The binder in this tutorial, a nanobody, covers a helical surface of the serine-protein kinase RsbW, where acidic and polar side chains lie beside exposed hydrophobic ones. Nothing here has been measured: every structure and every effect on binding comes from computational prediction.

Target sequence: MKDRFALEIEGKLENLSLIGDFIGDSMRSFGLDNHKIFEVQLAVDEACTNIIEYGYANEVGMIDIACQRKGDEIVVVIKDRGKPFDPTSVQPPDLNASLEERKAGGLGIYFMKTLMDEVKYEFKEGKNVLTMVVRVSLK

Starting nanobody: QVQLVESGGGLVQAEGSLRLSCLVSGDIDFIFYMGWYRQAPGKQREFVARILFNGRTNYADSVRGRFTISKDNSKKTLYLQMGSLQPEDTAVYYCRLRAGGVYWGQGTQVTVSS

The two are predicted to dock like this:
Amino acid sequence: MKDRFALEIEGKLENLSLIGDFIGDSMRSFGLDNHKIFEVQLAVDEACTNIIEYGYANEVGMIDIACQRKGDEIVVVIKDRGKPFDPTSVQPPDLNASLEERKAGGLGIYFMKTLMDEVKYEFKEGKNVLTMVVRVSLK
Amino acid sequence: QVQLVESGGGLVQAEGSLRLSCLVSGDIDFIFYMGWYRQAPGKQREFVARILFNGRTNYADSVRGRFTISKDNSKKTLYLQMGSLQPEDTAVYYCRLRAGGVYWGQGTQVTVSS
Repeated sequence: MKDRFALEIEGKLENLSLIGDFIGDSMRSFGLDNHKIFEVQLAVDEACTNIIEYGYANEVGMIDIACQRKGDEIVVVIKDRGKPFDPTSVQPPDLNASLEERKAGGLGIYFMKTLMDEVKYEFKEGKNVLTMVVRVSLK
Repeated sequence: QVQLVESGGGLVQAEGSLRLSCLVSGDIDFIFYMGWYRQAPGKQREFVARILFNGRTNYADSVRGRFTISKDNSKKTLYLQMGSLQPEDTAVYYCRLRAGGVYWGQGTQVTVSS
């Protein structure tokens, strides 16, 4: 029974859909329901969008994504070599702000913090390492 | 049975406009994104635009500023408004949807004459 999936992909906006598909298929294989899969997809999409637009800016760099089920926890690790950026230190967005102001990526960071059970950031060996944990119940 | 049916393609002169539609039928929940892809003769299918469930959009660089993706949830319809069309936009345009799995439409031909 497969308990780990990995994807190495270029950090391009055009690849966000493929990243979403990889997460969707991985979480389904781990037995998550559609609602939980949707939440993980959202968190990962916003994290990767920030890496592409903020961490790599006008350059193309790689994004490494690994998903692993460890008992009743699912761990998603996202690594990149872009500009150091700790998303856990960003203030929540102003939800009363205009749509344009909210599109600056702050909503994704807010969703990551509210939808995941744990979020941890490290910068080590030239890489940003973002770890997200989702706790699941077997039925 | 989830089905995606595209319409609105056709022949148009350069600098013209077209609006593509994609009707989603069937019982489907938790749609993460909907999007448009295209395939020109002899080329690989390429990304055009996507819209997330929350309305956020992304565009390929080649169409940004000329194309607009939108959706109408009450009509279960995805749209692609294409403006300032050029001959290199000639392709079969496909609707794509991600939910529990990936779904594709059969495509609609867009031909832009010079």

Residues are numbered sequentially along each chain, without an antibody numbering scheme. Each candidate carries mutations in the nanobody and is compared with the working design, the best one up to that point.

## F30Y

What does adding a hydroxyl to this CDR1 ring do?

Result: F30Y is predicted to boost binding and enters the working design. Tyrosine rests against target N34, H35 and F38, just as phenylalanine does. Elsewhere, binder F32 trades target L42 for G20, binder R50 shifts from target L16 to S17, and binder F47 leaves target E14. The hydroxyl may suit the polar neighbours, but no new bond from it explains the gain.

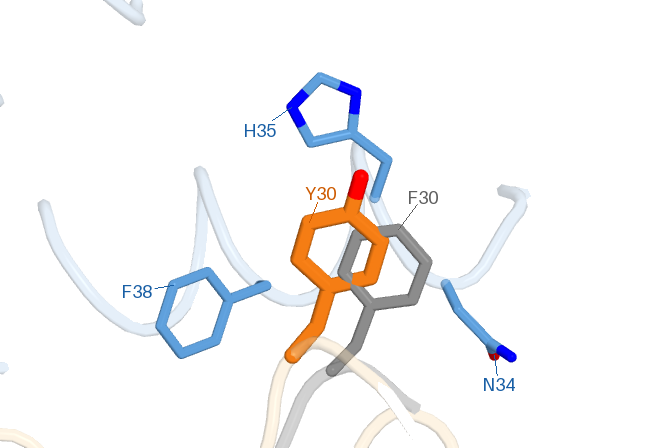
F30Y beside target N34, H35 and F38, with the old side chain gray, the new one orange and target residues blue. Only one of the repeated predictions is pictured each time, with dashes for its possible hydrogen bonds; the text follows the consensus of the predictions, so the two can differ.

## G101R

How does arginine fare in place of this CDR3 glycine?

Result: Predicted binding is essentially unchanged, and G101 stays. Glycine only grazes target R28, whereas arginine leans on it, bringing two positive charges together. Binder G100 also loses its backbone hydrogen bond to R28. The added contact and these costs may cancel.

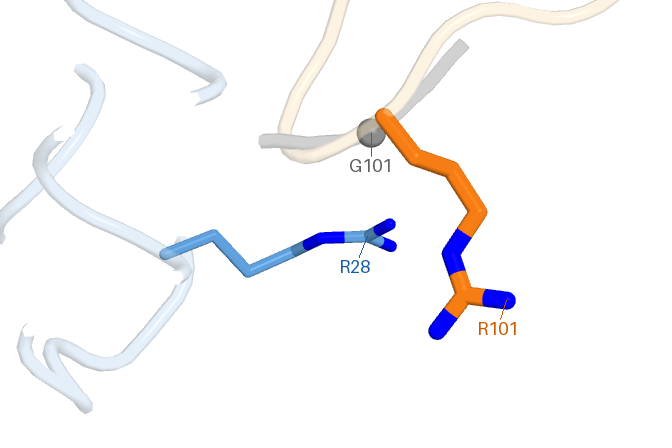
G101R with target R28.

## R50Q

What if this CDR2 arginine becomes a shorter, neutral glutamine?

Result: R50Q is predicted to boost binding greatly, and it is carried forward. Arginine lies against target S17 and hydrogen bonds to it and to the E14 backbone; glutamine keeps just the S17 bond. Fewer contacts do not explain a gain, though a smaller, uncharged group may be easier to bury here.

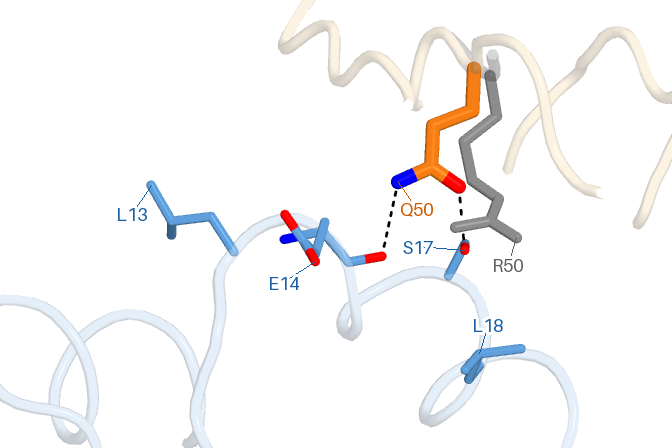
R50Q with target L13, E14, S17 and L18.

## N58Y

How does a large aromatic compare with asparagine at this CDR2 position?

Result: The mutation is predicted to diminish binding sharply, so N58 remains. Asparagine touches target E14 and hydrogen bonds to the L13 backbone. Tyrosine gives up both to lie against target L13 and L16, while binder R56 loses contact with L13. The hydrophobic contact apparently cannot replace the backbone bond.

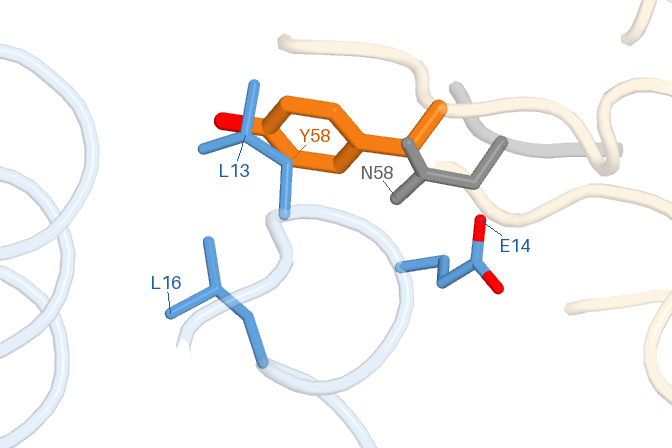
N58Y with target L13, E14 and L16.

## F53G

What happens when this CDR2 side chain is removed?

Result: A large drop in binding is predicted, and F53 is kept. Its ring sits against target L42 and D45; with glycine, the nanobody cannot be placed reliably on the target. Covering the hydrophobic L42 is plausibly an important job.

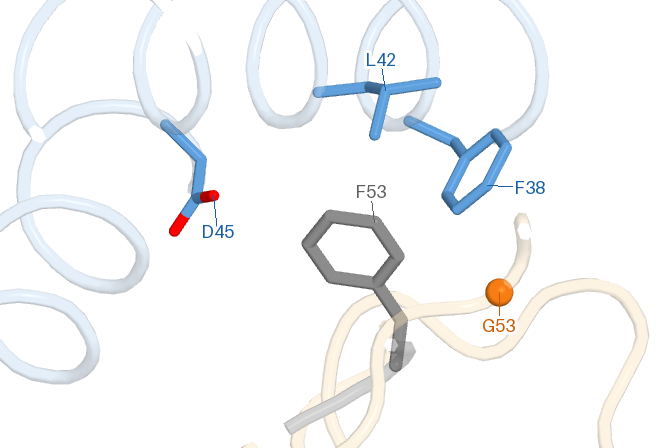
F53G with target F38, L42 and D45.

## F32L

Can leucine stand in for this CDR1 phenylalanine?

Result: F32L is predicted to diminish binding severely and is set aside. Phenylalanine spans target G20, Q41, L42 and D45, while the leucine candidate has no dependable binding position. A flat ring may fill the space beside the tiny G20 better than a branched chain can.

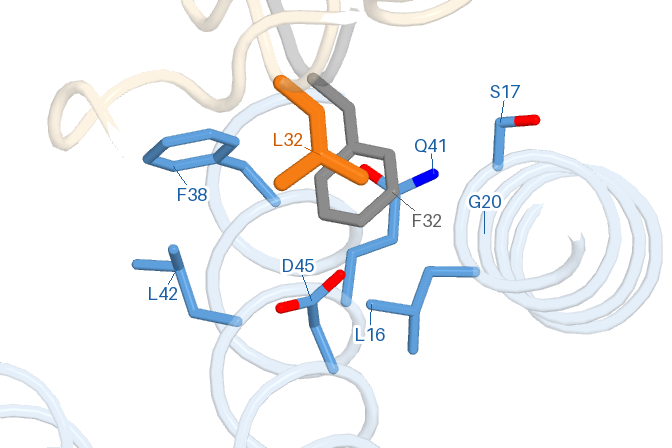
F32L with target L16, S17, G20, F38, Q41, L42 and D45.

## G100L

What does a hydrophobic side chain do at this CDR3 position?

Result: Modelled binding falls steeply, and the glycine stays. G100 lightly brushes target G24, R28, N34 and I37. With leucine the docking becomes uncertain, perhaps because there is too little room or because the loop needs glycine's flexibility.

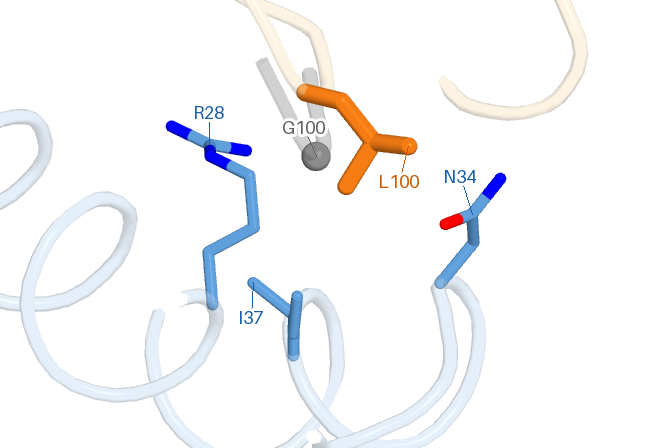
G100L with target R28, N34 and I37.

## N58L

What about leucine, close to asparagine in size, at position 58?

Result: This candidate is predicted to diminish binding and is not adopted. Leucine retains the contact with target E14, but its side chain cannot hydrogen bond to the L13 backbone. Tyrosine loses that bond too, which suggests that it matters.

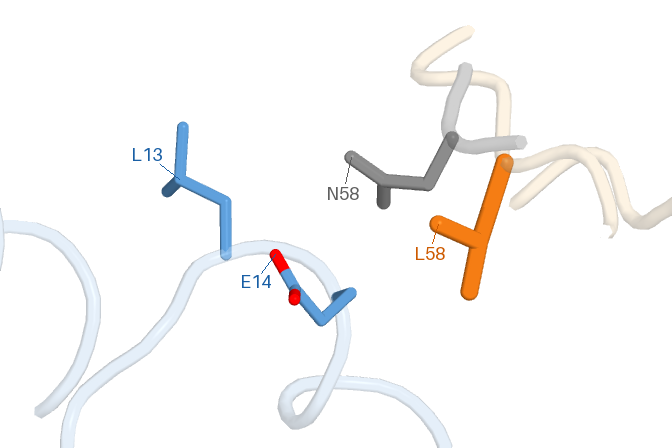
N58L with target L13 and E14.

## F53D/G100H

How does an aspartate in CDR2 combine with a histidine in CDR3?

Result: Together they are predicted to diminish binding drastically, and neither is kept. No reliable complex emerges. Aspartate puts a negative charge where the ring meets target L42 and the acidic D45, and histidine adds bulk near target R28. Either could be responsible.

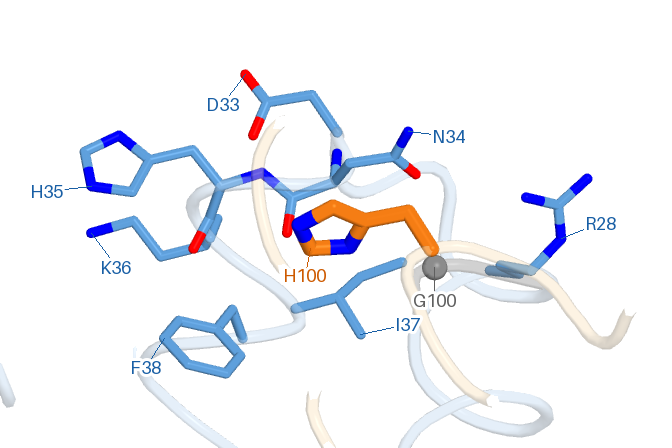
G100H, with the candidate laid onto the earlier design's pose, near target R28, N34, H35, I37 and F38.

## F32R

What follows from a positive charge at position 32 in CDR1?

Result: Much weaker binding is expected, so F32 stays. Arginine might in principle pair with target D45, but the nanobody's placement becomes uncertain. A flexible, charged chain seems a poor substitute for the ring against target G20, Q41 and L42.

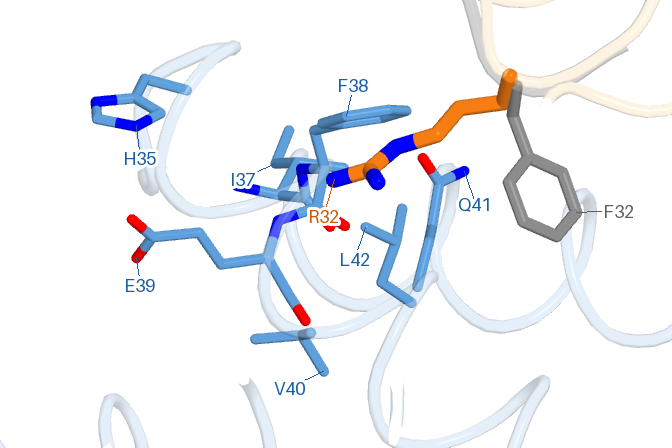
F32R, with the candidate laid onto the earlier design's pose, near target H35, I37, F38, Q41 and L42.

## F53L

How does leucine compare with phenylalanine at position 53?

Result: F53L is predicted to diminish binding strongly and is dropped. As with glycine, the model cannot settle on a complex. Hydrophobicity alone seems insufficient beside target L42 and D45; the ring's reach or shape probably counts.

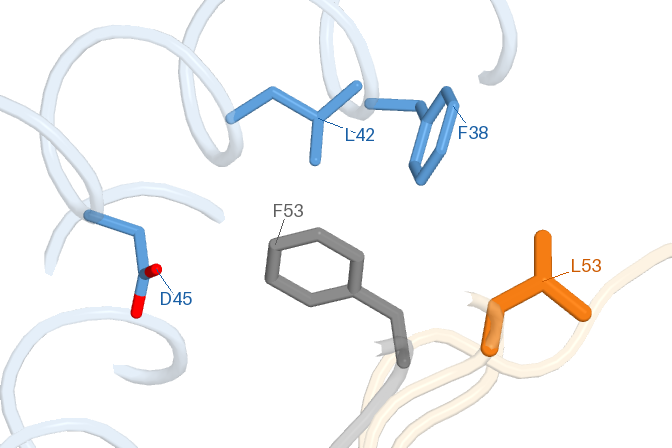
F53L with target F38, L42 and D45.

## Y30R

What if arginine replaces the tyrosine at position 30?

Result: The prediction is a heavy loss of binding, and Y30 remains. Arginine still touches target H35 and F38, and even hydrogen bonds to H35, but loses N34. Since phenylalanine and tyrosine both reach N34 as well, this patch appears to prefer a broad aromatic face.

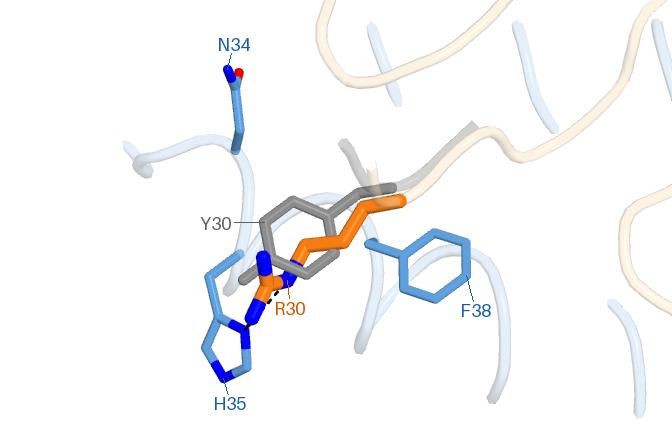
Y30R with target N34, H35 and F38.

## L52F/N58H

What do two new rings in CDR2 do together?

Result: The pair is predicted to boost binding, and both join the working design. L52 only skims target L16 and D45, whereas phenylalanine settles against L16 and S17. Histidine preserves asparagine's bond to the target L13 backbone and rests on L13 instead of E14.

Nearby, binder R56 leaves target L13 and forms a salt bridge with D45, which binder F53 no longer touches. Binder F32 gains target F38, and binder F47 regains target E14. Fuller packing with the backbone bond intact may explain the gain, but neither mutation can be credited alone.

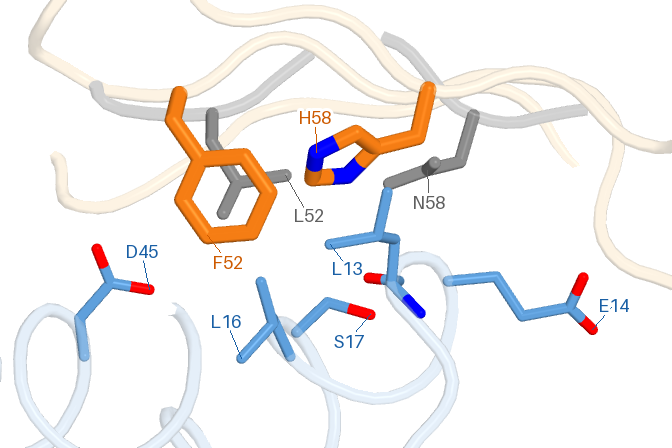
L52F/N58H with target L13, E14, L16, S17 and D45.

## F52W/R98Y

How does a larger CDR2 ring fare alongside a tyrosine in CDR3?

Result: This combination is predicted to diminish binding greatly and is discarded. Tryptophan keeps target L16 and hydrogen bonds to D45, but leaves S17. Tyrosine lies against target D21, G24 and Q41 without R98's salt bridges to D21 and D25. Binder Q50 and H58 also lose hydrogen bonds to the target backbone. Crowding, lost charge pairing or both could be the cause.

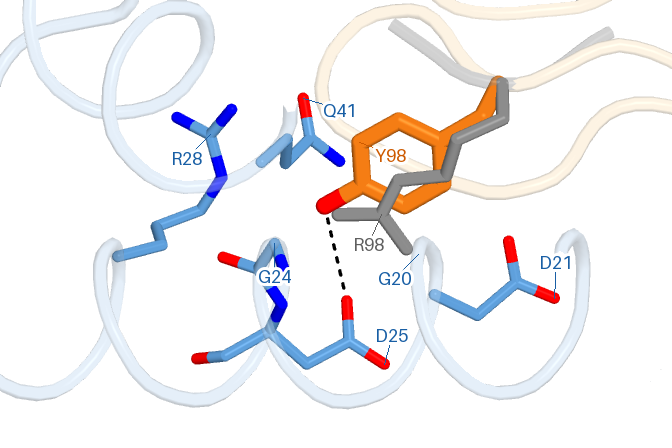
R98Y with target G20, D21, G24, D25, R28 and Q41.

## Y33Q/R98Y

What if that CDR3 tyrosine comes with a glutamine in CDR1?

Result: Computed binding is far weaker, and the working design stands. Glutamine keeps Y33's contact with target S17 but loses its hydrogen bond to D21. Y98 hydrogen bonds to target D25 and R28, yet the salt bridges are gone, as are the bonds from binder Q50 and H58 to the target E14 and L13 backbone. Both R98Y candidates suggest that the charge matters, though neither isolates it.

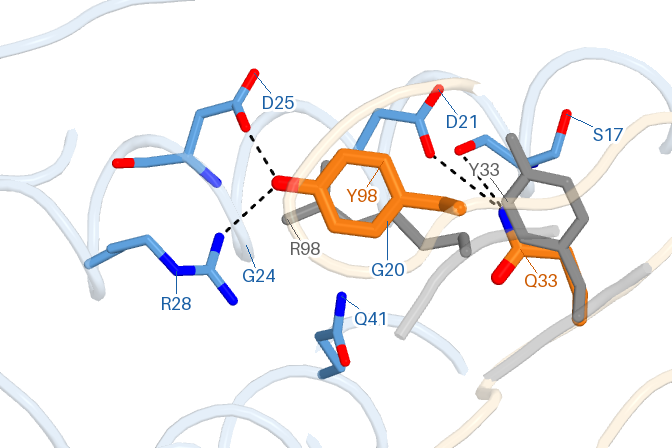
Y33Q/R98Y with target S17, G20, D21, G24, D25, R28 and Q41.

## R96Y

What does tyrosine do in place of the other CDR3 arginine?

Result: R96Y is predicted to diminish binding sharply, so R96 is retained. Arginine forms a salt bridge with target D21, while tyrosine finds no lasting partner. Binder F47 and Q50 also lose their hold on target E14, and binder R98 on target G24. The charge pair may steady the wider interface.

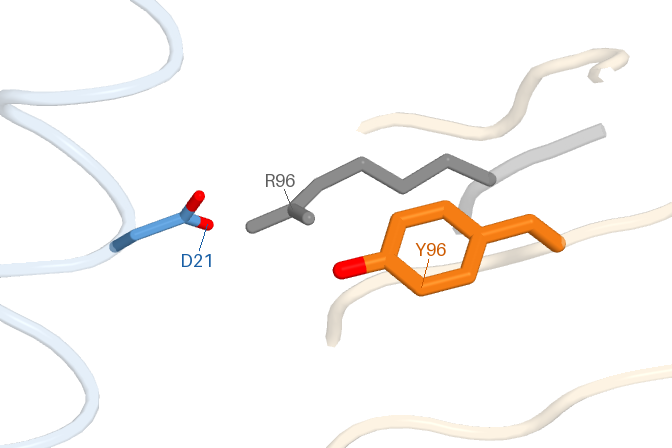
R96Y with target D21.

## I31L

What comes of moving a side-chain branch in CDR1?

Result: A large loss of binding is predicted, and I31 stays. Isoleucine makes only glancing contact with target F38, yet the leucine candidate cannot be docked with confidence. The contacts do not explain this; I31 may shape the loop that presents binder Y30 and F32.

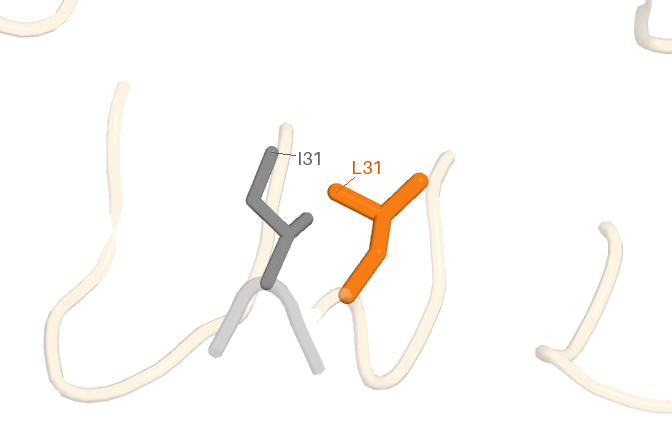
I31L, with no target residue close enough to be drawn.

## F32H

How does a smaller, polar ring behave at position 32?

Result: F32H is predicted to diminish binding greatly and is not kept. Phenylalanine now contacts target G20, F38, Q41 and D45, while histidine holds only Q41. Taken with leucine and arginine, this suggests a need for a ring that is both broad and hydrophobic.

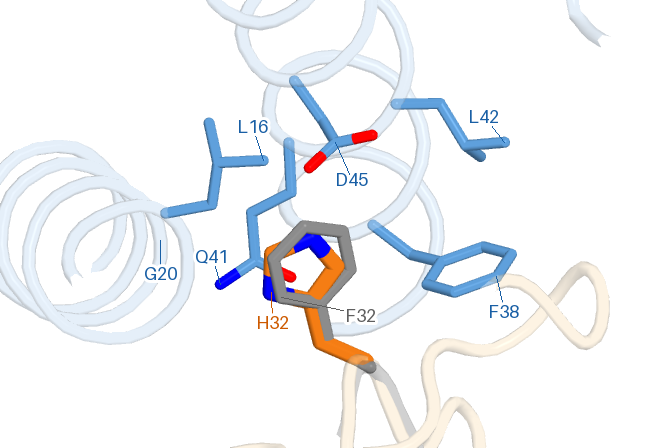
F32H with target L16, G20, F38, Q41, L42 and D45.

## What the predictions favor

The best design carries F30Y/R50Q/L52F/N58H. It is predicted to bind far better than the starting nanobody, through a confidently modelled interface.

Final sequence: QVQLVESGGGLVQAEGSLRLSCLVSGDIDYIFYMGWYRQAPGKQREFVAQIFFNGRTHYADSVRGRFTISKDNSKKTLYLQMGSLQPEDTAVYYCRLRAGGVYWGQGTQVTVSS

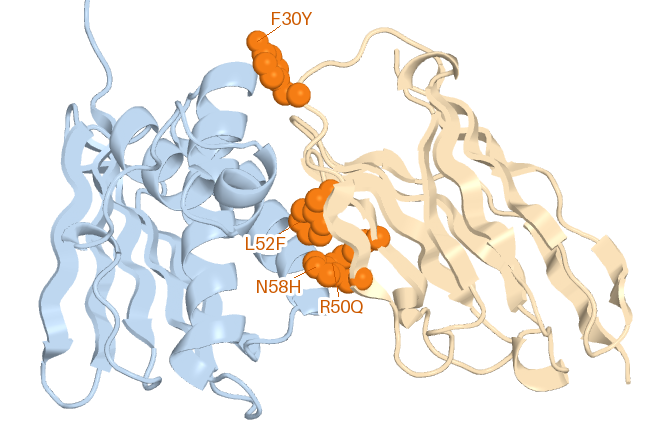
The final complex, with the target pale blue, the binder pale orange and side chains that differ from the start as orange spheres.

Around target F38 and L42, the predictions favor aromatic binder residues: tyrosine at 30 and phenylalanine at 32 and 53. Near target L13, E14, L16 and S17, they favor a neutral glutamine at binder position 50 and a side chain at 58 that can hydrogen bond to the backbone, with histidine there doing well alongside phenylalanine at 52.

The target's acidic D21 and D25 appear to want positive partners. The evidence is direct for binder R96, and less certain for R98 and the hydrogen-bonding Y33, which are changed only in pairs. Binder R56 pairs with target D45 but is untested.

The predictions argue against shrinking or charging the aromatic side chains, giving up the salt bridges or the bond to the target L13 backbone, adding bulk at binder G100, and replacing binder I31, however little it seems to touch the target.